Client: The target is the dinitrogenase iron-molybdenum cofactor biosynthesis domain-containing protein from Halanaerobium.

Target sequence: MKLIIPAVGASNFETEIHENFGRANYFAVINCENNQIKFVNNTAANKSSGAGVGAAQLCADQNADAVAAYHFGPKAYEALKAAGIELLDLKEQKLIKEAFNDYQAGNLTEAEAGPGGHF

Starting minibinder sequence: SMLDKFREIAENLPERGVAIMLKKLREKEAQPFINYLKNVAEVEKLPEDIREKAREMVEYFEKNPGAFEELRPEMIRLAEEQYEKLKAKNQ

A model of the two together, with the target as the first chain:
């Protein structure tokens, strides 16, 4: 089971969560069975358009089961749902470690397709 | 008992948390469940006594090879029971 979290850097579990899923610098890819973490570059972050869809494809290529982030853009949301990836909202978590521990306890709320579609 | 500690942990998790715990218990090896308990022990939102029980279980399983296989069937039964209780409550 793999969890992905948008990250500002590529260091370790103490790395800060990036506020923007599609434009995050890195994705933390966590193996939930062995608590191993690796980081991949978000090559979609620099796209003039389609960054959210590109980021969702990167998550699918990593065989993600879930993604946790503060926000999902509407295109990213739809792409991740279409890939069968669970979307989870973050609120007060600041570090990847905090989000991961809350995920394991079932303390994260599923993201909704709602007002996040603002224009 | 270790099973009493396990029951108390399961009773303090939401439905989704119990589902994740069941996935770990159904793994072939013990380490995924041990790692899961380590993560649960660090969840600040959980009561301190529950987090301490998770730490005690980690220590027990790390020091007693074979204990996971011995207790696993009953831990699964307890977690399935709790999961069904939570599902009924949410209907």
């Amino acid at each position: 089971m793999k969890l992905i979290i948008p990250a500002v850097g590529a260091s370790n579990f103490e790395t800060e969560i990036h506020e923007n899923f599609g434009r995050a610098n890195y994705f933390a890819v966590i193996n939930c069975e062995n608590n191993q973490i690796k980081f991949v570059n978000n090559t979609a972050a620099n796209k003039s358009s389609g960054a959210g869809v590109g980021a969702a494809q990167l998550c699918a290529d990593q065989n993600a089961d879930a993604v946790a982030a503060y926000h999902f853009g509407p295109k990213a949301y739809e792409a991740l749902k279409a890939a069968g990836i669970e979307l989870l909202d973050l609120k007060e978590q600041k570090l990847i470690k905090e989000a991961f521990n809350d995920y394991q306890a079932g303390n994260l709320t599923e993201a909704e397709a709602g007002p996040g579609g603002h224009f | 008992s270790m099973l009493d500690k396990f029951r108390e942990i399961a009773e303090n998790l939401p439905e989704r948390g119990v589902a994740i715990m069941l996935k770990k218990l159904r793994e072939k090896e013990a380490q995924p469940f041990i790692n899961y308990l380590k993560n649960v022990a660090e969840v600040e939102k959980l009561p301190e006594d529950i987090r301490e029980k998770a730490r005690e279980m980690v220590e027990y399983f790390e020091k007693n090879p074979g204990a996971f296989e011995e207790l696993r069937p009953e831990m699964i039964r307890l977690a399935e029971e709790q999961y069904e209780k939570l599902k009924a409550k949410n209907q």

Consultant: Every structure and every change in binding discussed here is a computational prediction, unconfirmed by measurement.

Client: What does Glu42Leu/Lys45Gly do to the binder in the first step?

Consultant: It is predicted to bind worse than the starting design. Binder Glu42, in helix 3, forms a salt bridge with target Lys97 and a hydrogen bond with Asn101, while binder Lys45, in a loop, pairs with target Glu92 and Asp102. Neither leucine nor glycine can supply those charges, a plausible reason for the loss. The variant has no reliable placement on the target, so its own contacts are unknown.

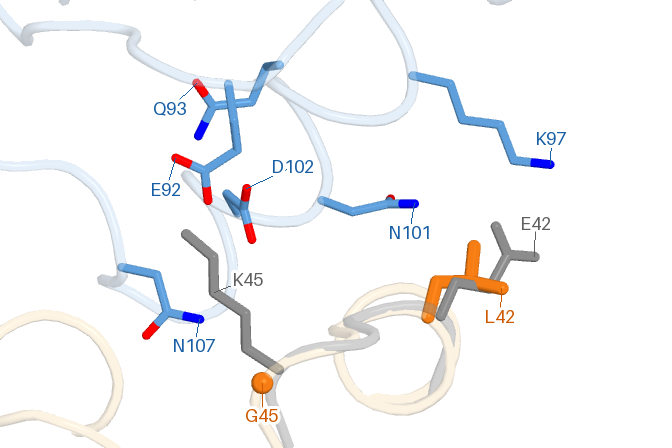
Glu42Leu/Lys45Gly overlaid on the earlier pose, with old side chains in gray, new in orange, and target residues including Glu92, Lys97, Asn101 and Asp102 in blue. Here and below, any dashes link polar atoms that lie close in one sampled model; the text counts only contacts that most of the models share.

Client: What about Val43Asn?

Consultant: That comes out behind in the prediction. The binder's loop residue Val43 rests against target Asn101 and Ala105. The model cannot settle on a bound arrangement for the variant, but I infer that this spot suits a small nonpolar group better than an amide needing hydrogen bond partners.

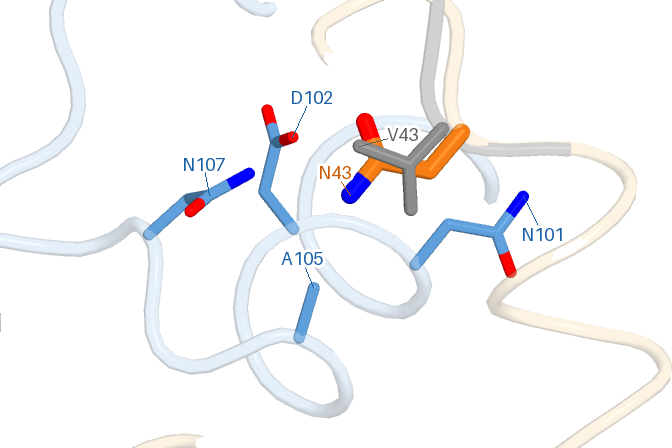
Val43Asn overlaid on the earlier pose, near target Asn101 and Ala105.

Client: How does Asn35His/Asn39His fare?

Consultant: By the model, it is less likely to bind. In helix 3, binder Asn35 hydrogen bonds to the backbone of target Glu33 and touches the target's own Asn35. Binder Asn39 hydrogen bonds to that same target asparagine and lies against Gln104. Bulkier rings may not fit this geometry, though the variant's position is uncertain and neither mutation is isolated.

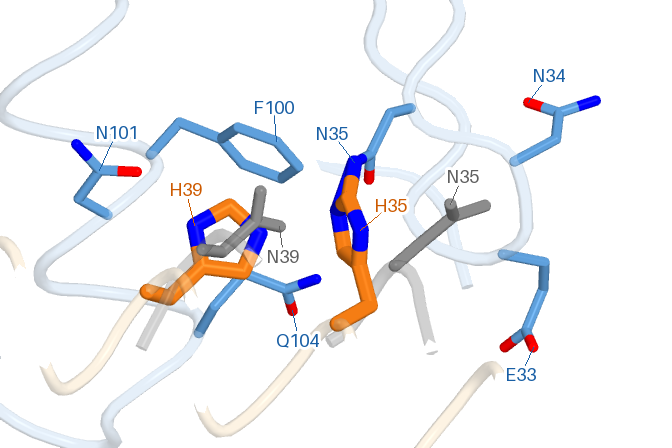
Asn35His/Asn39His beside target Glu33, Asn35, Asn101 and Gln104.

Client: And Tyr36Ser?

Consultant: It is predicted to bind more weakly. Binder Tyr36, also in helix 3, lies against target Gln104. Serine is probably too short to replace the ring's broad surface, although there is no dependable complex to show it.

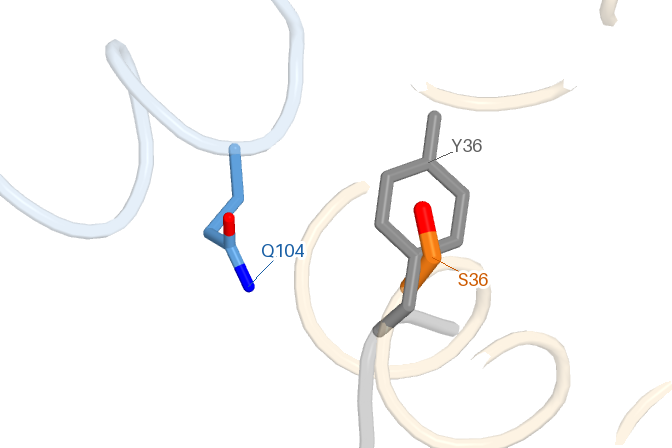
Tyr36Ser beside target Gln104.

Client: What happens with Pro14Gln/Gln31Ser?

Consultant: The pair comes out behind in the prediction. Binder Pro14 sits in a loop against target Gly106, whereas binder Gln31, in helix 3, has no consistent target partner. Losing proline's rigidity and close fit could matter, but the variant is not placed with confidence and the effects cannot be separated.

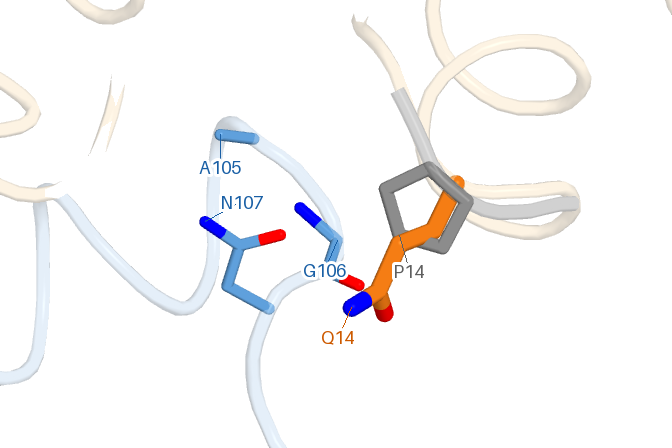
Pro14Gln near target Ala105, Gly106 and Asn107.

Client: What does Lys45Phe give?

Consultant: Predicted binding is worse, and the starting design remains the parent sequence. Phenylalanine removes the binder's positive charge beside target Glu92 and Asp102. An aromatic ring seems a poor partner for that acidic patch, though where the variant would sit is unresolved.

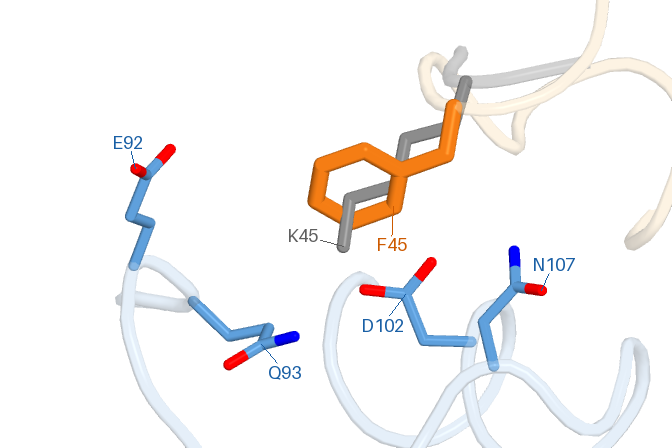
Lys45Phe near target Glu92 and Asp102.

Client: How about Lys28Gly?

Consultant: This one is predicted to bind better and becomes the parent sequence. Neither residue at this binder loop position makes steady contact with the target, and binder Lys45 actually loses its salt bridge to target Asp102. The contacts therefore do not explain the gain. Glycine allows unusual backbone angles, so it might ease the turn between helices 2 and 3.

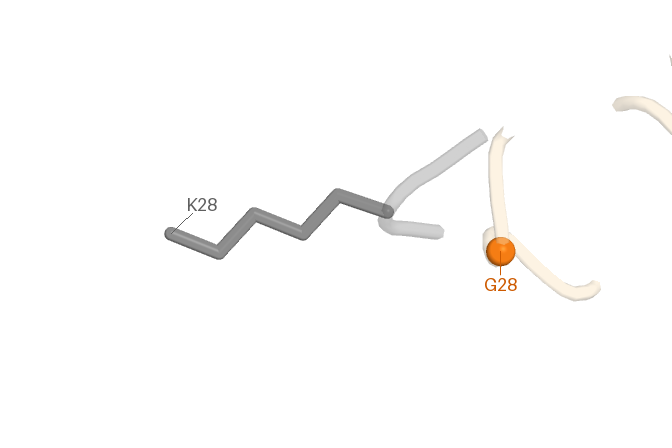
Lys28Gly, with no target residue close enough to draw.

Client: What does Tyr36Ser do on that parent sequence?

Consultant: It is less likely to bind, by the model. Where tyrosine rests against target Gln104, serine only grazes it. Target Ala105 also trades its contact with binder Val43 for one with binder Val40, suggesting that the binder shifts when the ring is removed.

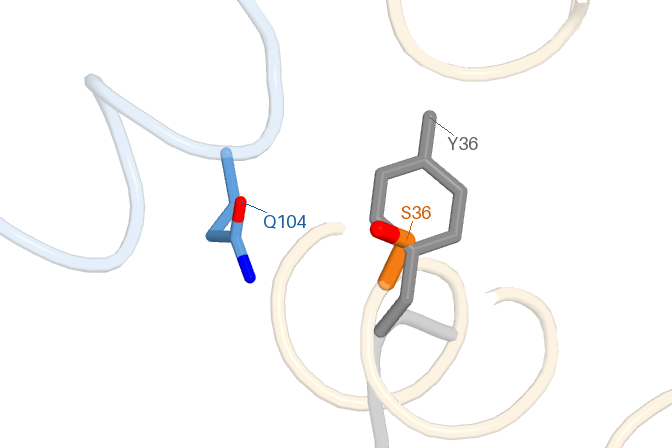
Tyr36Ser and target Gln104.

Client: And Asp4Glu/Glu69Ala?

Consultant: It comes out ahead in the prediction, so both mutations join the parent sequence. Binder positions 4, in helix 1, and 69, in helix 5, have no lasting target contact before or after, and binder Ile20 loses its contact with target Gln104. The interface offers no explanation. Both replacements generally favor helices, which might help the fold, but neither can be credited alone.

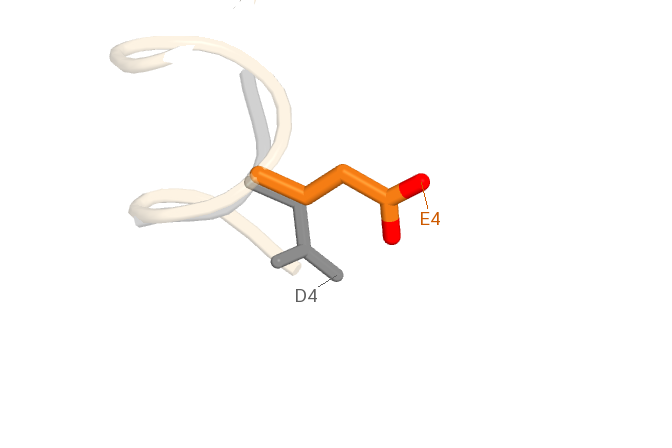
Asp4Glu, with no target residue near enough to show.

Client: What is the result of Lys24Leu/Glu27Asn?

Consultant: It is predicted to bind far worse. In helix 2, binder Lys24 hydrogen bonds to the backbone of target Cys32 and forms a salt bridge with Glu33, while binder Glu27 puts a like charge near that same glutamate. No trustworthy complex emerges for the variant. My inference is that losing the lysine's interactions outweighs any relief from repulsion.

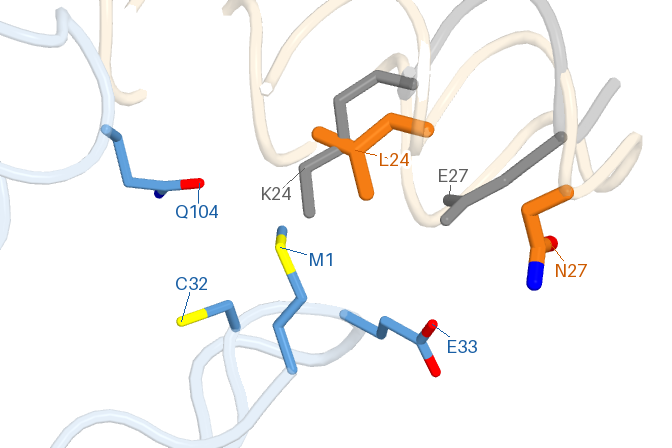
Lys24Leu/Glu27Asn near target Cys32, Glu33 and Gln104.

Client: How does Glu27Val/Asn35His compare with the parent sequence?

Consultant: It falls far behind in the prediction, with no clear bound position. Valine removes the negative charge near target Glu33, but histidine replaces the binder asparagine that hydrogen bonds to the Glu33 backbone. Asn35His has now appeared in two unfavorable pairs, which casts suspicion on it without isolating it.

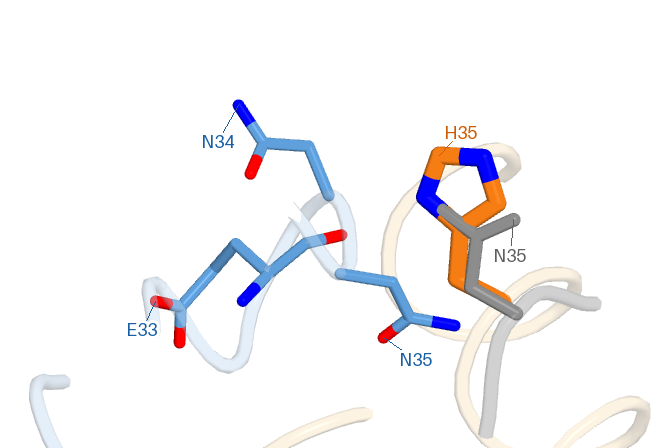
Asn35His beside target Glu33, Asn34 and Asn35.

Client: What about Ala30Pro?

Consultant: The model makes it much less likely to bind. Binder Ala30 has no stable target contact and the variant cannot be placed reliably, so contacts give no answer. Proline restricts the backbone and lacks an amide hydrogen, so it may distort the beginning of helix 3, which carries much of the interface.

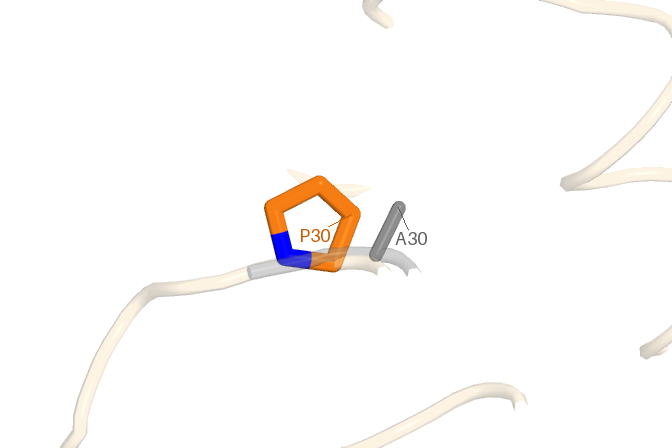
Ala30Pro, with no target residue within drawing range.

Client: What does Tyr36Ser do with Asp4Glu/Glu69Ala now present?

Consultant: Here it is predicted to bind far more weakly. The binder gives up the ring that meets target Gln104, and its position on the target becomes uncertain. The contacts do not reveal why the penalty is larger in this background.

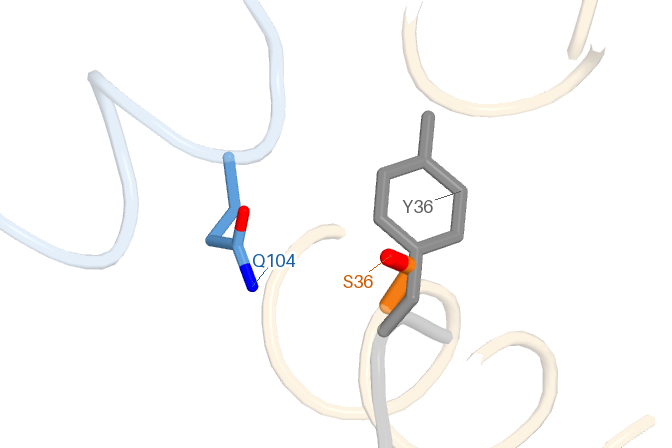
Tyr36Ser shown with target Gln104.

Client: And Glu27Ile?

Consultant: It is predicted to bind more tightly and is carried into the parent sequence. Isoleucine only brushes target Glu33, so the likely benefit is the removal of charge repulsion. Elsewhere, binder Ile20 regains contact with target Gln104, binder Asn35 settles against target Asn35, and binder Tyr36 gains a hydrogen bond to the backbone of target Gln104. Asparagine and valine also removed this charge, which suggests that their accompanying mutations drove those earlier losses.

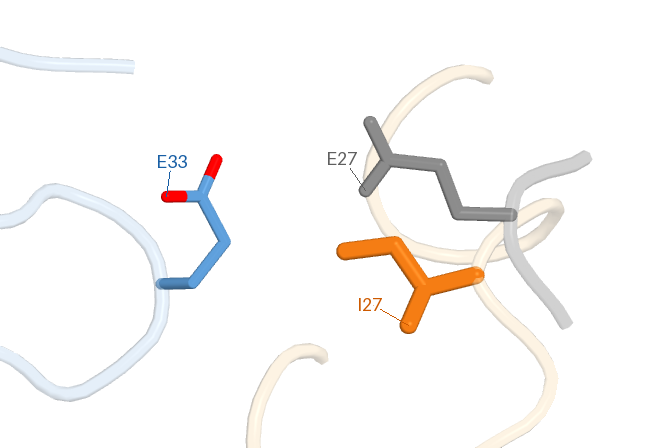
Glu27Ile beside target Glu33.

Client: How does Leu13Met/Val43Ile turn out?

Consultant: It comes out far behind in the prediction. Binder loop residues Leu13 and Val43 both touch target Ala105, and Val43 also meets target Asn101. The replacements remain nonpolar, so their extra length or bulk may be the trouble. With both changed and no credible complex, I cannot say which matters.

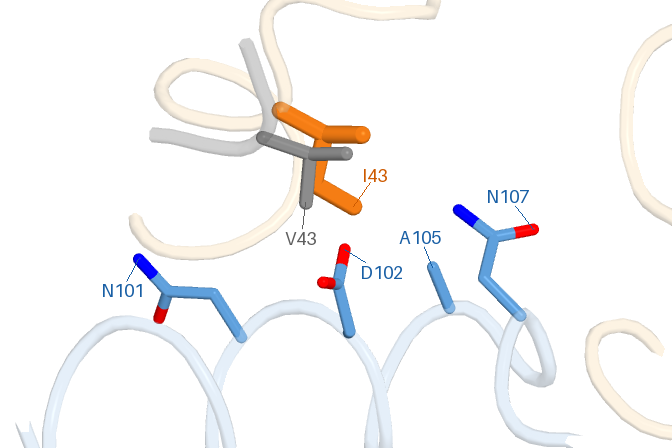
Val43Ile near target Asn101 and Ala105.

Client: What does Tyr36Ser do alongside Ile27?

Consultant: It is predicted to bind worse. Serine loses the hydrogen bond to the backbone of target Gln104 and hardly reaches that residue. Binder Lys24 also loses its salt bridge to target Glu33, and binder Asn35 its backbone hydrogen bond to target Asn35. New contacts, from binder Val40 to target Ala105 and binder Glu42 to target Asn101, apparently fail to compensate.

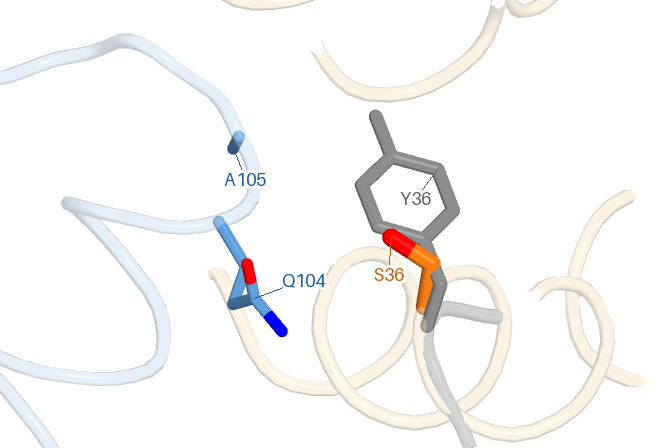
Tyr36Ser with target Gln104 and Ala105.

Client: What about Met57Leu?

Consultant: Predicted binding is about the same, and the parent sequence keeps methionine. Neither side chain at this position in binder helix 4 steadily engages the target, consistent with a neutral exchange of similar nonpolar residues.

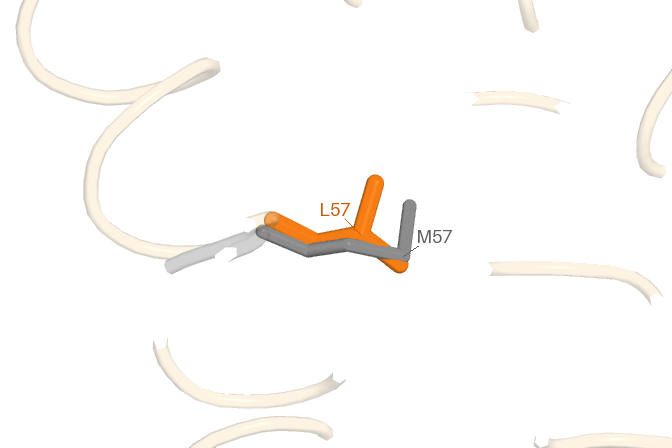
Met57Leu, with no target residue close enough to appear.

Client: And Ile20Asn?

Consultant: By the model, it is far less likely to bind. Binder Ile20, in helix 2, leans against target Gln104, whereas asparagine hydrogen bonds to the backbone of target Tyr103 and Gln104. Meanwhile, binder Lys24 loses its salt bridge to target Glu33, binder Asn35 its backbone hydrogen bond to target Asn35, and binder Asn39 its contact with target Phe100. Satisfying the new amide may pull the binder out of alignment, so that added hydrogen bonds cost more than they bring.

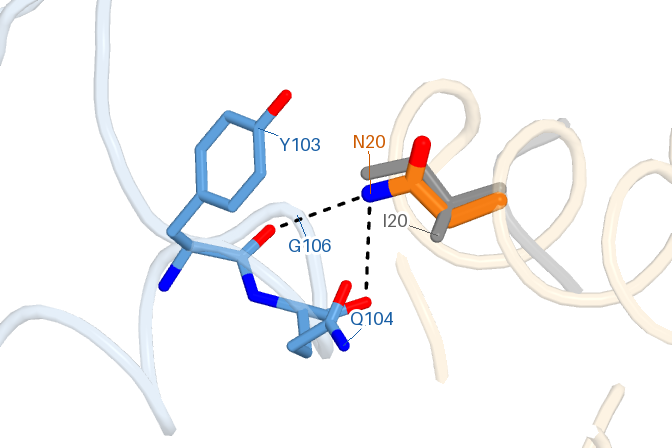
Ile20Asn near target Tyr103, Gln104 and Gly106.

Client: Which design is best overall?

Consultant: The one carrying Asp4Glu/Glu27Ile/Lys28Gly/Glu69Ala. It is predicted to bind far better than the starting design, and its interface is modelled with confidence.

Final sequence: SMLEKFREIAENLPERGVAIMLKKLRIGEAQPFINYLKNVAEVEKLPEDIREKAREMVEYFEKNPGAFAELRPEMIRLAEEQYEKLKAKNQ

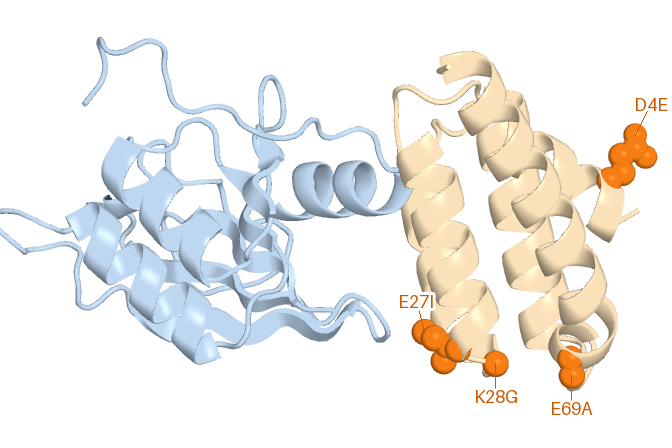
The whole final complex, with the target in pale blue, the binder in pale orange, and side chains that differ from the start as orange spheres.

Client: So what does this target want from a binder?

Consultant: The predictions favor a close fit along the target's stretch from Phe100 to Gly106. On the binder, that means nonpolar Ile20 and aromatic Tyr36 against target Gln104, Leu13 and compact Val43 against target Ala105, and Pro14 against target Gly106. Keeping Tyr36 over serine has the most repeated support.

They also favor small amides and complementary charges. Binder Asn35 hydrogen bonds with target Glu33 and Asn35, and binder Asn39 with target Asn35, Asn101 and Gln104. Positive Arg16, Lys24 and Lys45 on the binder pair with target Glu86, Glu33 and Glu92, respectively. The case for Arg16 rests on the structure alone, and positions 13, 14, 24, 35 and 39 change only in paired steps. At binder position 27, uncharged isoleucine is preferred, followed by glycine in the loop at 28.

The predictions argue against a negative charge facing target Glu33, asparagine at binder positions 20 or 43, a small side chain at 36, an aromatic ring at 45, and proline at 30.